The target is a Sel1 repeat protein from Kandleria vitulina, or possibly a single domain of it. Its binding site spans several helices and their connecting loops, and the partner here is a helical minibinder of 63 residues. Every complex described is a computer model, and every binding outcome is a prediction drawn from those models, with nothing measured.

Target sequence: MDIETLRKEVTQGNMQALFSLAQKYWQGEGVKKSKKKALELWNEGALKGDGVCAFHLGTLYEKGLIVKKDYNQARYYYLIAYRNHHKEGTLRLAYFYEHGLGLYKDIEKAKELYCEVEEWSEK

Starting binder sequence: NKIELTQEQKVDKLLDFLDEVDDLPNKEELLDKFLEEMKEKYSGFDEEDAESHRGFLEYMRSQ

The predicted pose of the binder on its target:
């Protein structure tokens, strides 16, 4: 999908297009390269409920990449990913419950999340 | 007398650097020099910050 189409999708409220648009700016495909704009679009996508952007921000906080490591922030973004049916983000949220990362350990909640992801894969 | 950067300012300097050099064939050598300069110039930018920046760039390459 080219840059003009992605811009139209974002303007029309398709938040999934924000990640793709960010990648265009990151690589300079059809626009002047801007790492800063790409990161701004990632942040915007996460806050507007794009599961892919939220998963990536969750990963940055979990690993402490360009932000201070913060399991509470990672969990916050993984929860957004889960609410938007992002598989990998949901698996990370389940892992957090299973091991008590940034929250009280809750094995039953972890099992529920793992099962939800399996159900998404069957559909 | 060294300037101490906020976390946001550290990221901004990395992104500005990348916008200047990402297309260059010697960008890895330039990155090493940039990170060493950051450690010399700014209070509170240490090896952990440099590894955080390197890890981020490695993560972005895998995406």
């Amino acid at each position: 999908m080219d840059i003009e189409t992605l811009r139209k999708e974002v303007t029309q409220g398709n938040m999934q297009a924000l990640f793709s648009l960010a990648q265009k700016y990151w690589q300079g495909e059809g626009v002047k390269k801007s790492k800063k704009k790409a990161l701004e679009l990632w942040n915007e996508g996460a806050l507007k409920g794009d599961g892919v952007c939220a998963f990536h921000l969750g990963t940055l906080y979990e690993k402490g990449l360009i932000v201070k490591k913060d399991y509470n922030q990672a969990r916050y973004y993984y929860l957004i990913a889960y609410r938007n049916h992002h598989k990998e983000g949901t698996l990370r949220l389940a892992y957090f419950y299973e091991h008590g990362l940034g929250l009280y350990k809750d094995i039953e909640k972890a099992k529920e999340l793992y099962c939800e992801v399996e159900e998404w894969s069957e559909k | 007398n060294k300037i101490e950067l906020t976390q946001e300012q550290k990221v901004d300097k990395l992104l500005d650097f990348l916008d200047e050099v990402d297309d260059l064939p010697n960008k890895e050598e330039l990155l090493d020099k940039f990170l060493e300069e950051m450690k010399e110039k700014y209070s509170g930018f240490d090896e952990e910050d440099a590894e955080s920046h390197r890890g981020f760039l490695e993560y972005m390459r895998s995406q």

At one end of the target's site lie Lys33, Ser34, Lys35 and Lys36, facing the binder's first helix and the loop after it. The binder's third helix covers a largely hydrophobic patch formed by target Trp26, Trp42, His56, Thr59 and Leu60, next to a loop carrying Gly64, Leu65 and Ile66. Each round makes one or more swaps in the reference, meaning the best design so far, beginning with the starting sequence.

Round one puts asparagine in place of Leu14 and isoleucine in place of Phe56, a pair that seems unfavorable to predicted binding. In the reference, binder Leu14 only grazes target Ile66, while Phe56, on the third helix, rests against target Trp26, Leu60 and Ile66. The variant has no reliable pose, so its contacts cannot be read. Isoleucine may fill the ring's space poorly, but a polar residue at 14 could also unsettle the binder.

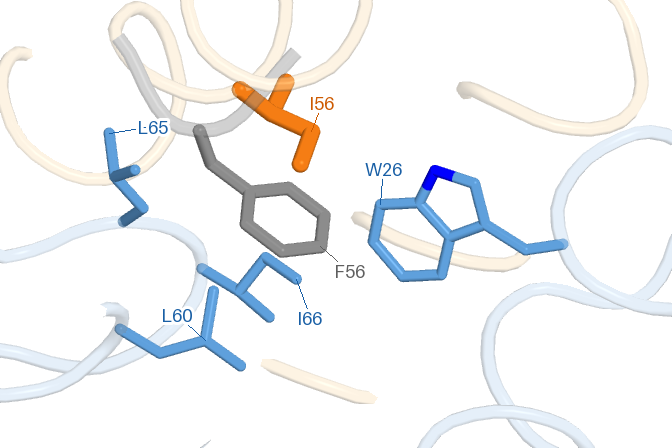
Isoleucine in place of binder Phe56 near target Trp26, Leu60, Leu65 and Ile66, with the old side chain gray, the new one orange and the target's residues blue. Each close-up shows one of several predicted models, with close polar atoms joined by dashes; the discussion ignores those that don't recur across predictions.

If the binder takes on phenylalanine in place of Met60 in round two, its predicted engagement with the target is severely impaired. Methionine lies against target Trp26 and Trp42, and with the ring there the model finds no convincing complex. Both side chains are hydrophobic, so the likely problem is fitting a broad, rigid ring against the tryptophans.

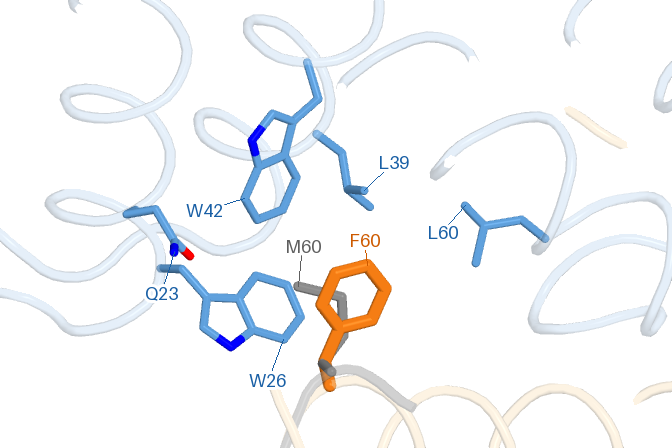
Phenylalanine in place of binder Met60, with target Gln23, Trp26, Leu39, Trp42 and Leu60.

Should round three's alanine in place of Asp19 and tryptophan in place of Asp23 be adopted, the target is expected to be held far more weakly. Binder Asp19 touches target Ser34 and Lys35 and hydrogen bonds to the Lys35 backbone, while Asp23 forms a salt bridge with target Lys33. No dependable pose remains. Stripping negative charge from beside a run of lysines is a plausible cause, though neither swap is tested alone.

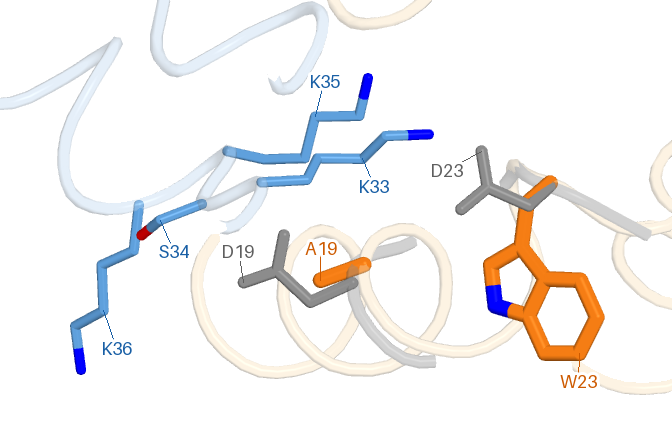
Alanine in place of binder Asp19 and tryptophan in place of Asp23, overlaid on the reference pose beside target Lys33, Ser34, Lys35 and Lys36.

Round four brings glutamate in place of Asp19, valine in place of Lys27 and threonine in place of Gln63, which together appear favorable to predicted binding. Binder Glu19 keeps the aspartate's charge and contacts, and its own backbone now hydrogen bonds to target Lys33. Thr63 leans on target His56 as glutamine did, and position 27, on the second helix, has no lasting target contact before or after. The credit cannot be divided, and all three swaps enter the reference.

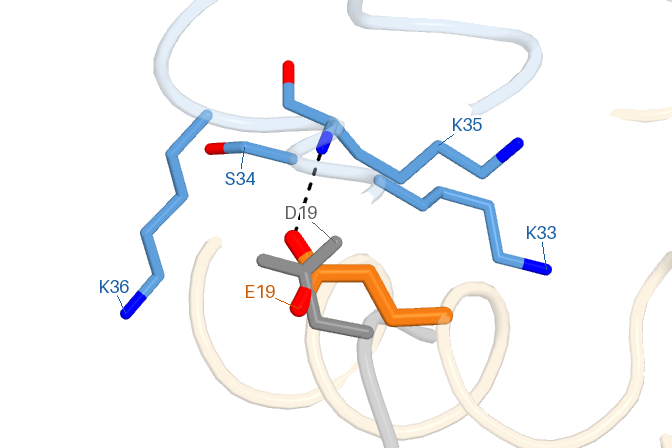
Glutamate in place of binder Asp19, with target Lys33, Ser34, Lys35 and Lys36.

With serine in place of Asp12, glutamine in place of Glu19 and leucine in place of Phe56 in round five, modelled engagement is badly impaired. In the reference, binder Asp12 lies against target Lys36, Glu19 holds the stretch from Lys33 to Lys35, and Phe56 sits on the hydrophobic patch. The variant cannot be placed with confidence. It gives up both negative charge and an aromatic ring, and either loss could be responsible.

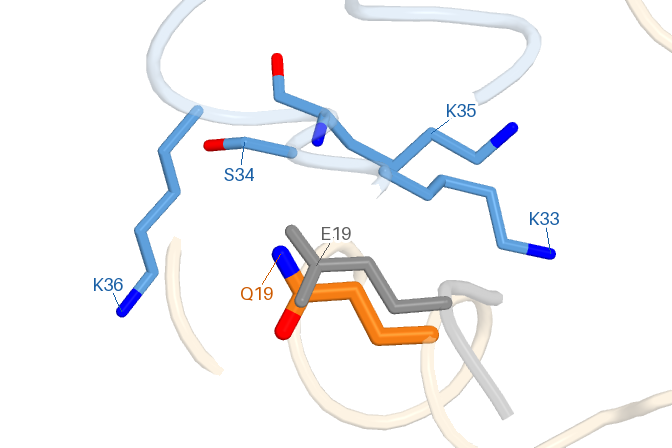
Glutamine in place of binder Glu19, overlaid on the reference pose beside target Lys33, Ser34, Lys35 and Lys36.

Should the binder adopt methionine in place of Leu15, asparagine in place of Asp16 and phenylalanine in place of Ser52 in round six, its predicted hold becomes much weaker. Binder Leu15 nestles against target Lys35 and Lys36, Asp16 pairs with the charge of Lys36, and Ser52 hydrogen bonds to the backbone of target Gly64 and Ile66. No trustworthy pose emerges. Asparagine cannot form a salt bridge and phenylalanine has no hydroxyl, but their effects are entangled.

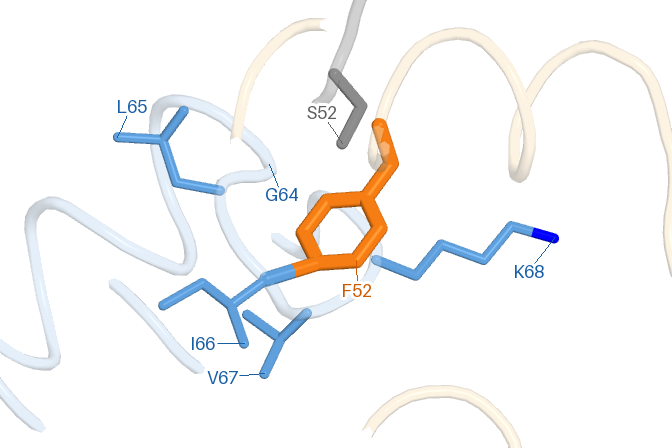
Phenylalanine in place of binder Ser52, with target Gly64, Leu65, Ile66, Val67 and Lys68.

In round seven, alanine in place of Ser52 seems strongly unfavorable to predicted binding. This swap removes only the hydroxyl that bonds to the backbone of target Gly64 and Ile66, yet the model no longer settles on a complex. Loops expose backbone groups that need partners when buried, and serine probably supplies one at just the right distance.

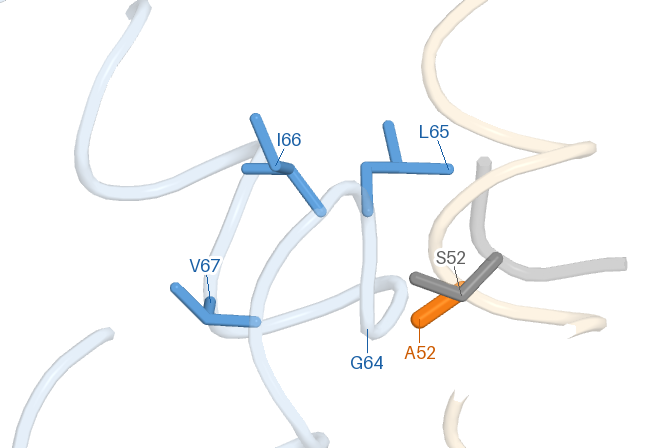
Alanine in place of binder Ser52, with target Gly64, Leu65, Ile66 and Val67.

If the binder takes on serine in place of Glu19 and asparagine in place of Gly55 in round eight, its engagement is expected to suffer greatly. Binder Glu19 had been bonded to target Lys33 and Lys35, and Gly55 just brushed target Leu65. The variant's placement is uncertain. Serine lacks the acid's charge and reach, while asparagine adds bulk where there may be little room.

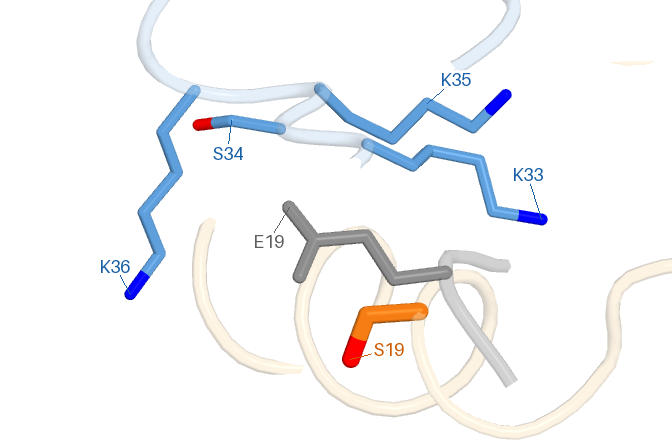
Serine in place of binder Glu19, overlaid on the reference pose beside target Lys33, Ser34, Lys35 and Lys36.

Should round nine's tryptophan in place of Phe56 be adopted, the target is predicted to be held far less tightly. The phenyl ring's fit against target Trp26, Leu60 and Ile66 gives way to no credible pose. Tryptophan is presumably too large. Since the smaller isoleucine and leucine also fared poorly, albeit alongside other swaps, this spot may suit phenylalanine's shape in particular.

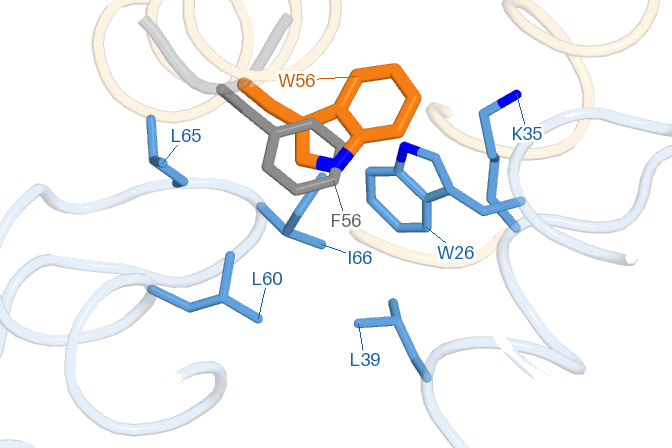
Tryptophan in place of binder Phe56, with target Trp26, Lys35, Leu39, Leu60, Leu65 and Ile66.

Round ten places aspartate in place of Glu19 and histidine in place of Leu57, a combination that looks favorable to predicted binding. The restored binder Asp19 keeps the hydrogen bonds to target Lys33 and Lys35 and now also lies against Lys33, so the bond gained in round four does not require glutamate. Target Lys36 changes its salt bridge partner from binder Asp16 to Asp12. Position 57 makes no steady target contact with either residue, though an indirect contribution remains possible. Both swaps are carried forward.

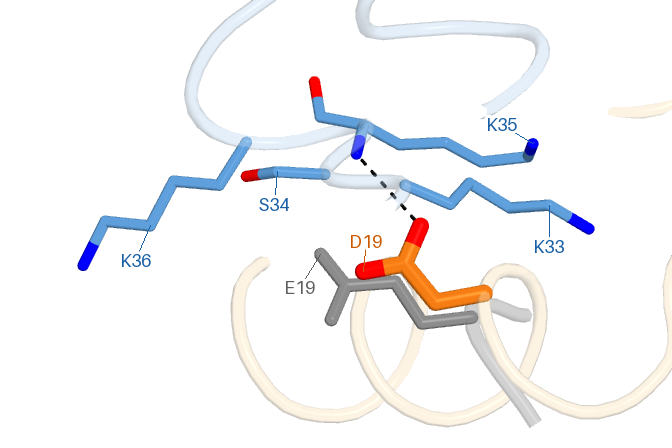
Aspartate in place of binder Glu19, with target Lys33, Ser34, Lys35 and Lys36.

Given glutamate in place of Asp12 and phenylalanine in place of Tyr59 in round eleven, the binder's modelled engagement is sharply impaired. Binder Glu12 retains the salt bridge to target Lys36 but loses the close packing. Phe59 still covers target Thr59, Leu60 and Leu65 and touches His56, but cannot hydrogen bond to that histidine as tyrosine did. The missing hydroxyl is the likelier cause, though the pairing leaves doubt.

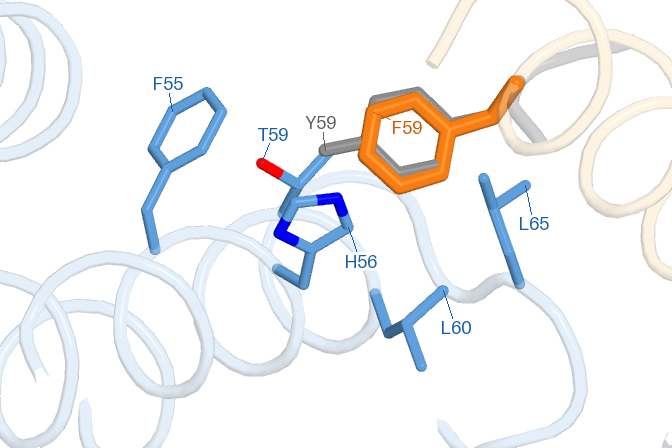
Phenylalanine in place of binder Tyr59, with target Phe55, His56, Thr59, Leu60 and Leu65.

Should phenylalanine in place of Leu15 and alanine in place of Gly55 be adopted in round twelve, a weaker hold is predicted. Binder Phe15 keeps leucine's contacts with target Lys35, Lys36 and Leu39 and also reaches Ile66. Ala55 skims target Leu65, much as glycine did. The contacts do not explain the decline, and touching more of the target evidently guarantees no gain.

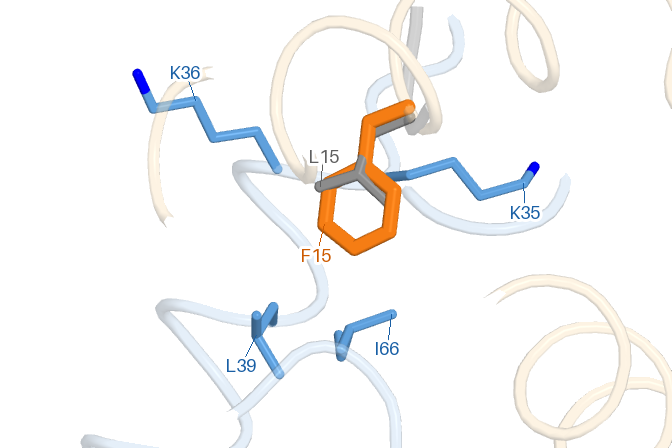
Phenylalanine in place of binder Leu15, with target Lys35, Lys36, Leu39 and Ile66.

In round thirteen, alanine in place of Val11 and glutamate in place of Asp12 seem inconsequential for predicted binding. Binder Ala11 still meets target Ile66, and Glu12 both lies against target Lys36 and pairs with its charge. The reference stays unchanged. Glutamate's apparent harmlessness here strengthens the suspicion that round eleven's loss came from the tyrosine hydroxyl.

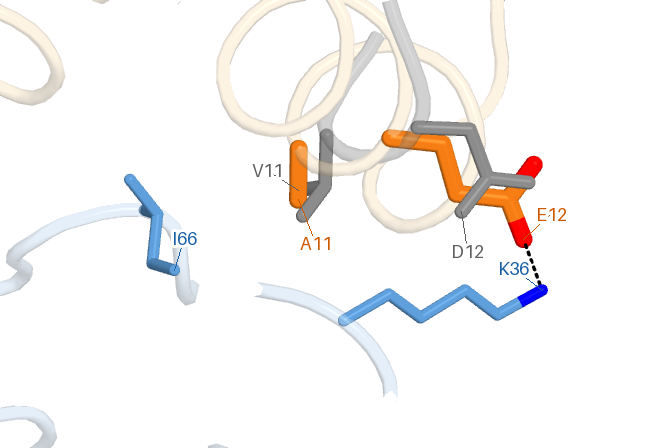
Alanine in place of binder Val11 and glutamate in place of Asp12, with target Lys36 and Ile66.

If the binder takes on arginine in place of His53 in round fourteen, its engagement is predicted to be impaired. Histidine, on the third helix, hardly reaches target Ile66, whereas arginine lies against it. The closer contact may come at too high a price, since it brings a positive charge to a hydrophobic residue on a target already rich in lysine.

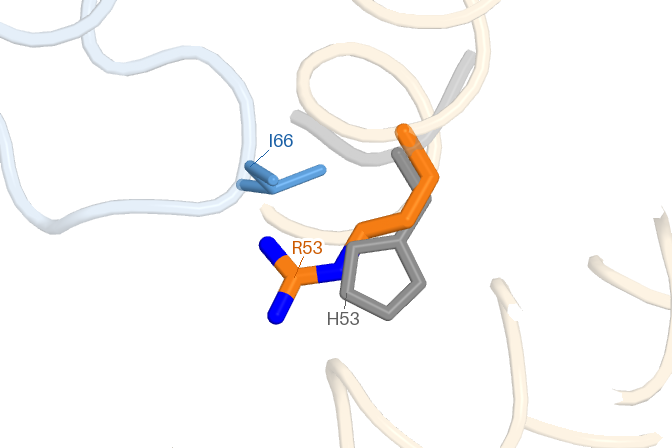
Arginine in place of binder His53, with target Ile66.

Should round fifteen's phenylalanine in place of His53 be adopted, the target is expected to be held more tightly. Like arginine, the ring turns a glancing touch on target Ile66 into real packing, but it is uncharged and nonpolar, which probably suits isoleucine better. This swap acts alone, so the gain is its own, and it joins the reference.

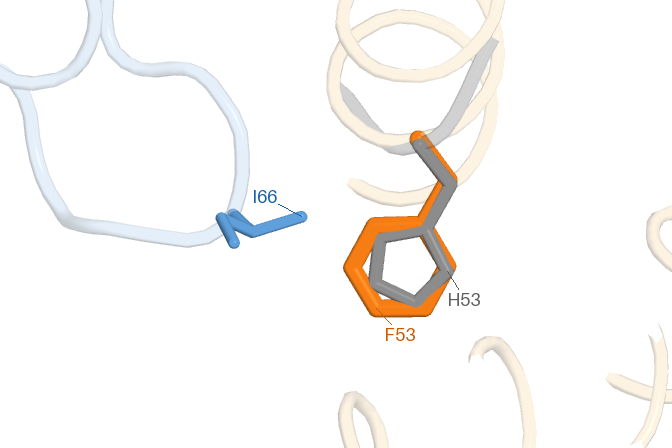
Phenylalanine in place of binder His53, with target Ile66.

In round sixteen, isoleucine in place of Met60 appears to make little difference to predicted binding. It sits against target Trp26 and Trp42 just as methionine does, and the reference keeps methionine. Taken with round two, this suggests room for a medium hydrophobic side chain but not for a phenyl ring.

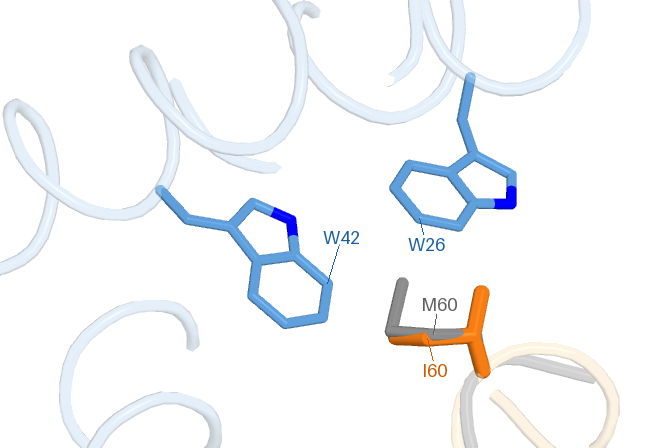
Isoleucine in place of binder Met60, with target Trp26 and Trp42.

If the binder takes on leucine in place of Asp22 in round seventeen, its predicted engagement is greatly impaired. From the loop after the first helix, aspartate forms salt bridges with target Lys33 and Lys35, while leucine merely rests on Lys35. Other contacts shift as well: binder Leu18 leaves Lys35, Asp19 loses its backbone bond to Lys33, and Asp16 takes over target Lys36 from Asp12. Binder Asp23 pairs with Lys33 and Tyr59 reaches target Trp42, but these gains apparently cannot replace a well-placed negative charge.

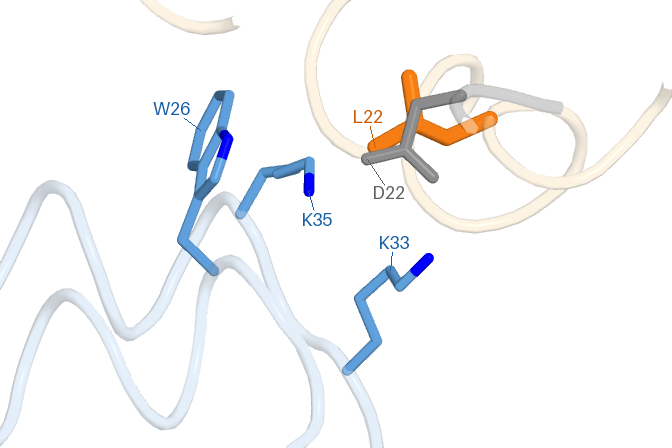
Leucine in place of binder Asp22, with target Trp26, Lys33 and Lys35.

The best design overall is the one from round fifteen, which has a confidently modelled interface and is predicted to bind far better than the start. It carries valine in place of Lys27, phenylalanine in place of His53, histidine in place of Leu57 and threonine in place of Gln63, with position 19 back at aspartate.

Final binder sequence: NKIELTQEQKVDKLLDFLDEVDDLPNVEELLDKFLEEMKEKYSGFDEEDAESFRGFHEYMRST

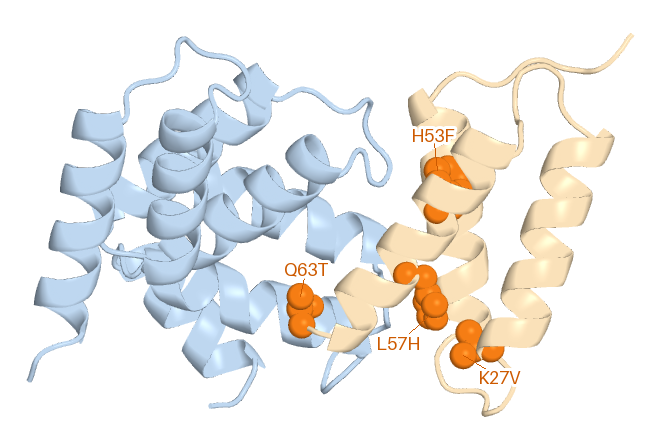
The whole final complex, with the target pale blue, the binder pale orange and the side chains that differ from the start as orange spheres.

Against this target, the predictions favor a binder that meets the lysines with acids. Asp22 is the clearest case, bridging target Lys33 and Lys35. Every better design also keeps an acid at binder position 19, and either aspartate or glutamate seems to serve at 12, opposite target Lys36. Binder Leu15 and Leu18 pack alongside these lysines, while Gln7 bonds to the backbone of target Ile66 and a small nonpolar residue at 11 touches its side chain.

On the binder's third helix, the predictions favor serine at 52 for the target's loop backbone and, less certainly, tyrosine at 59 for target His56. They favor phenylalanine at 53 against target Ile66, phenylalanine at 56 on the hydrophobic patch, and methionine or isoleucine at 60 against the tryptophans. They argue against neutralizing the acids at 19 and 22, removing the hydroxyls at 52 and 59, placing arginine at 53, or crowding in tryptophan at 56 or phenylalanine at 60.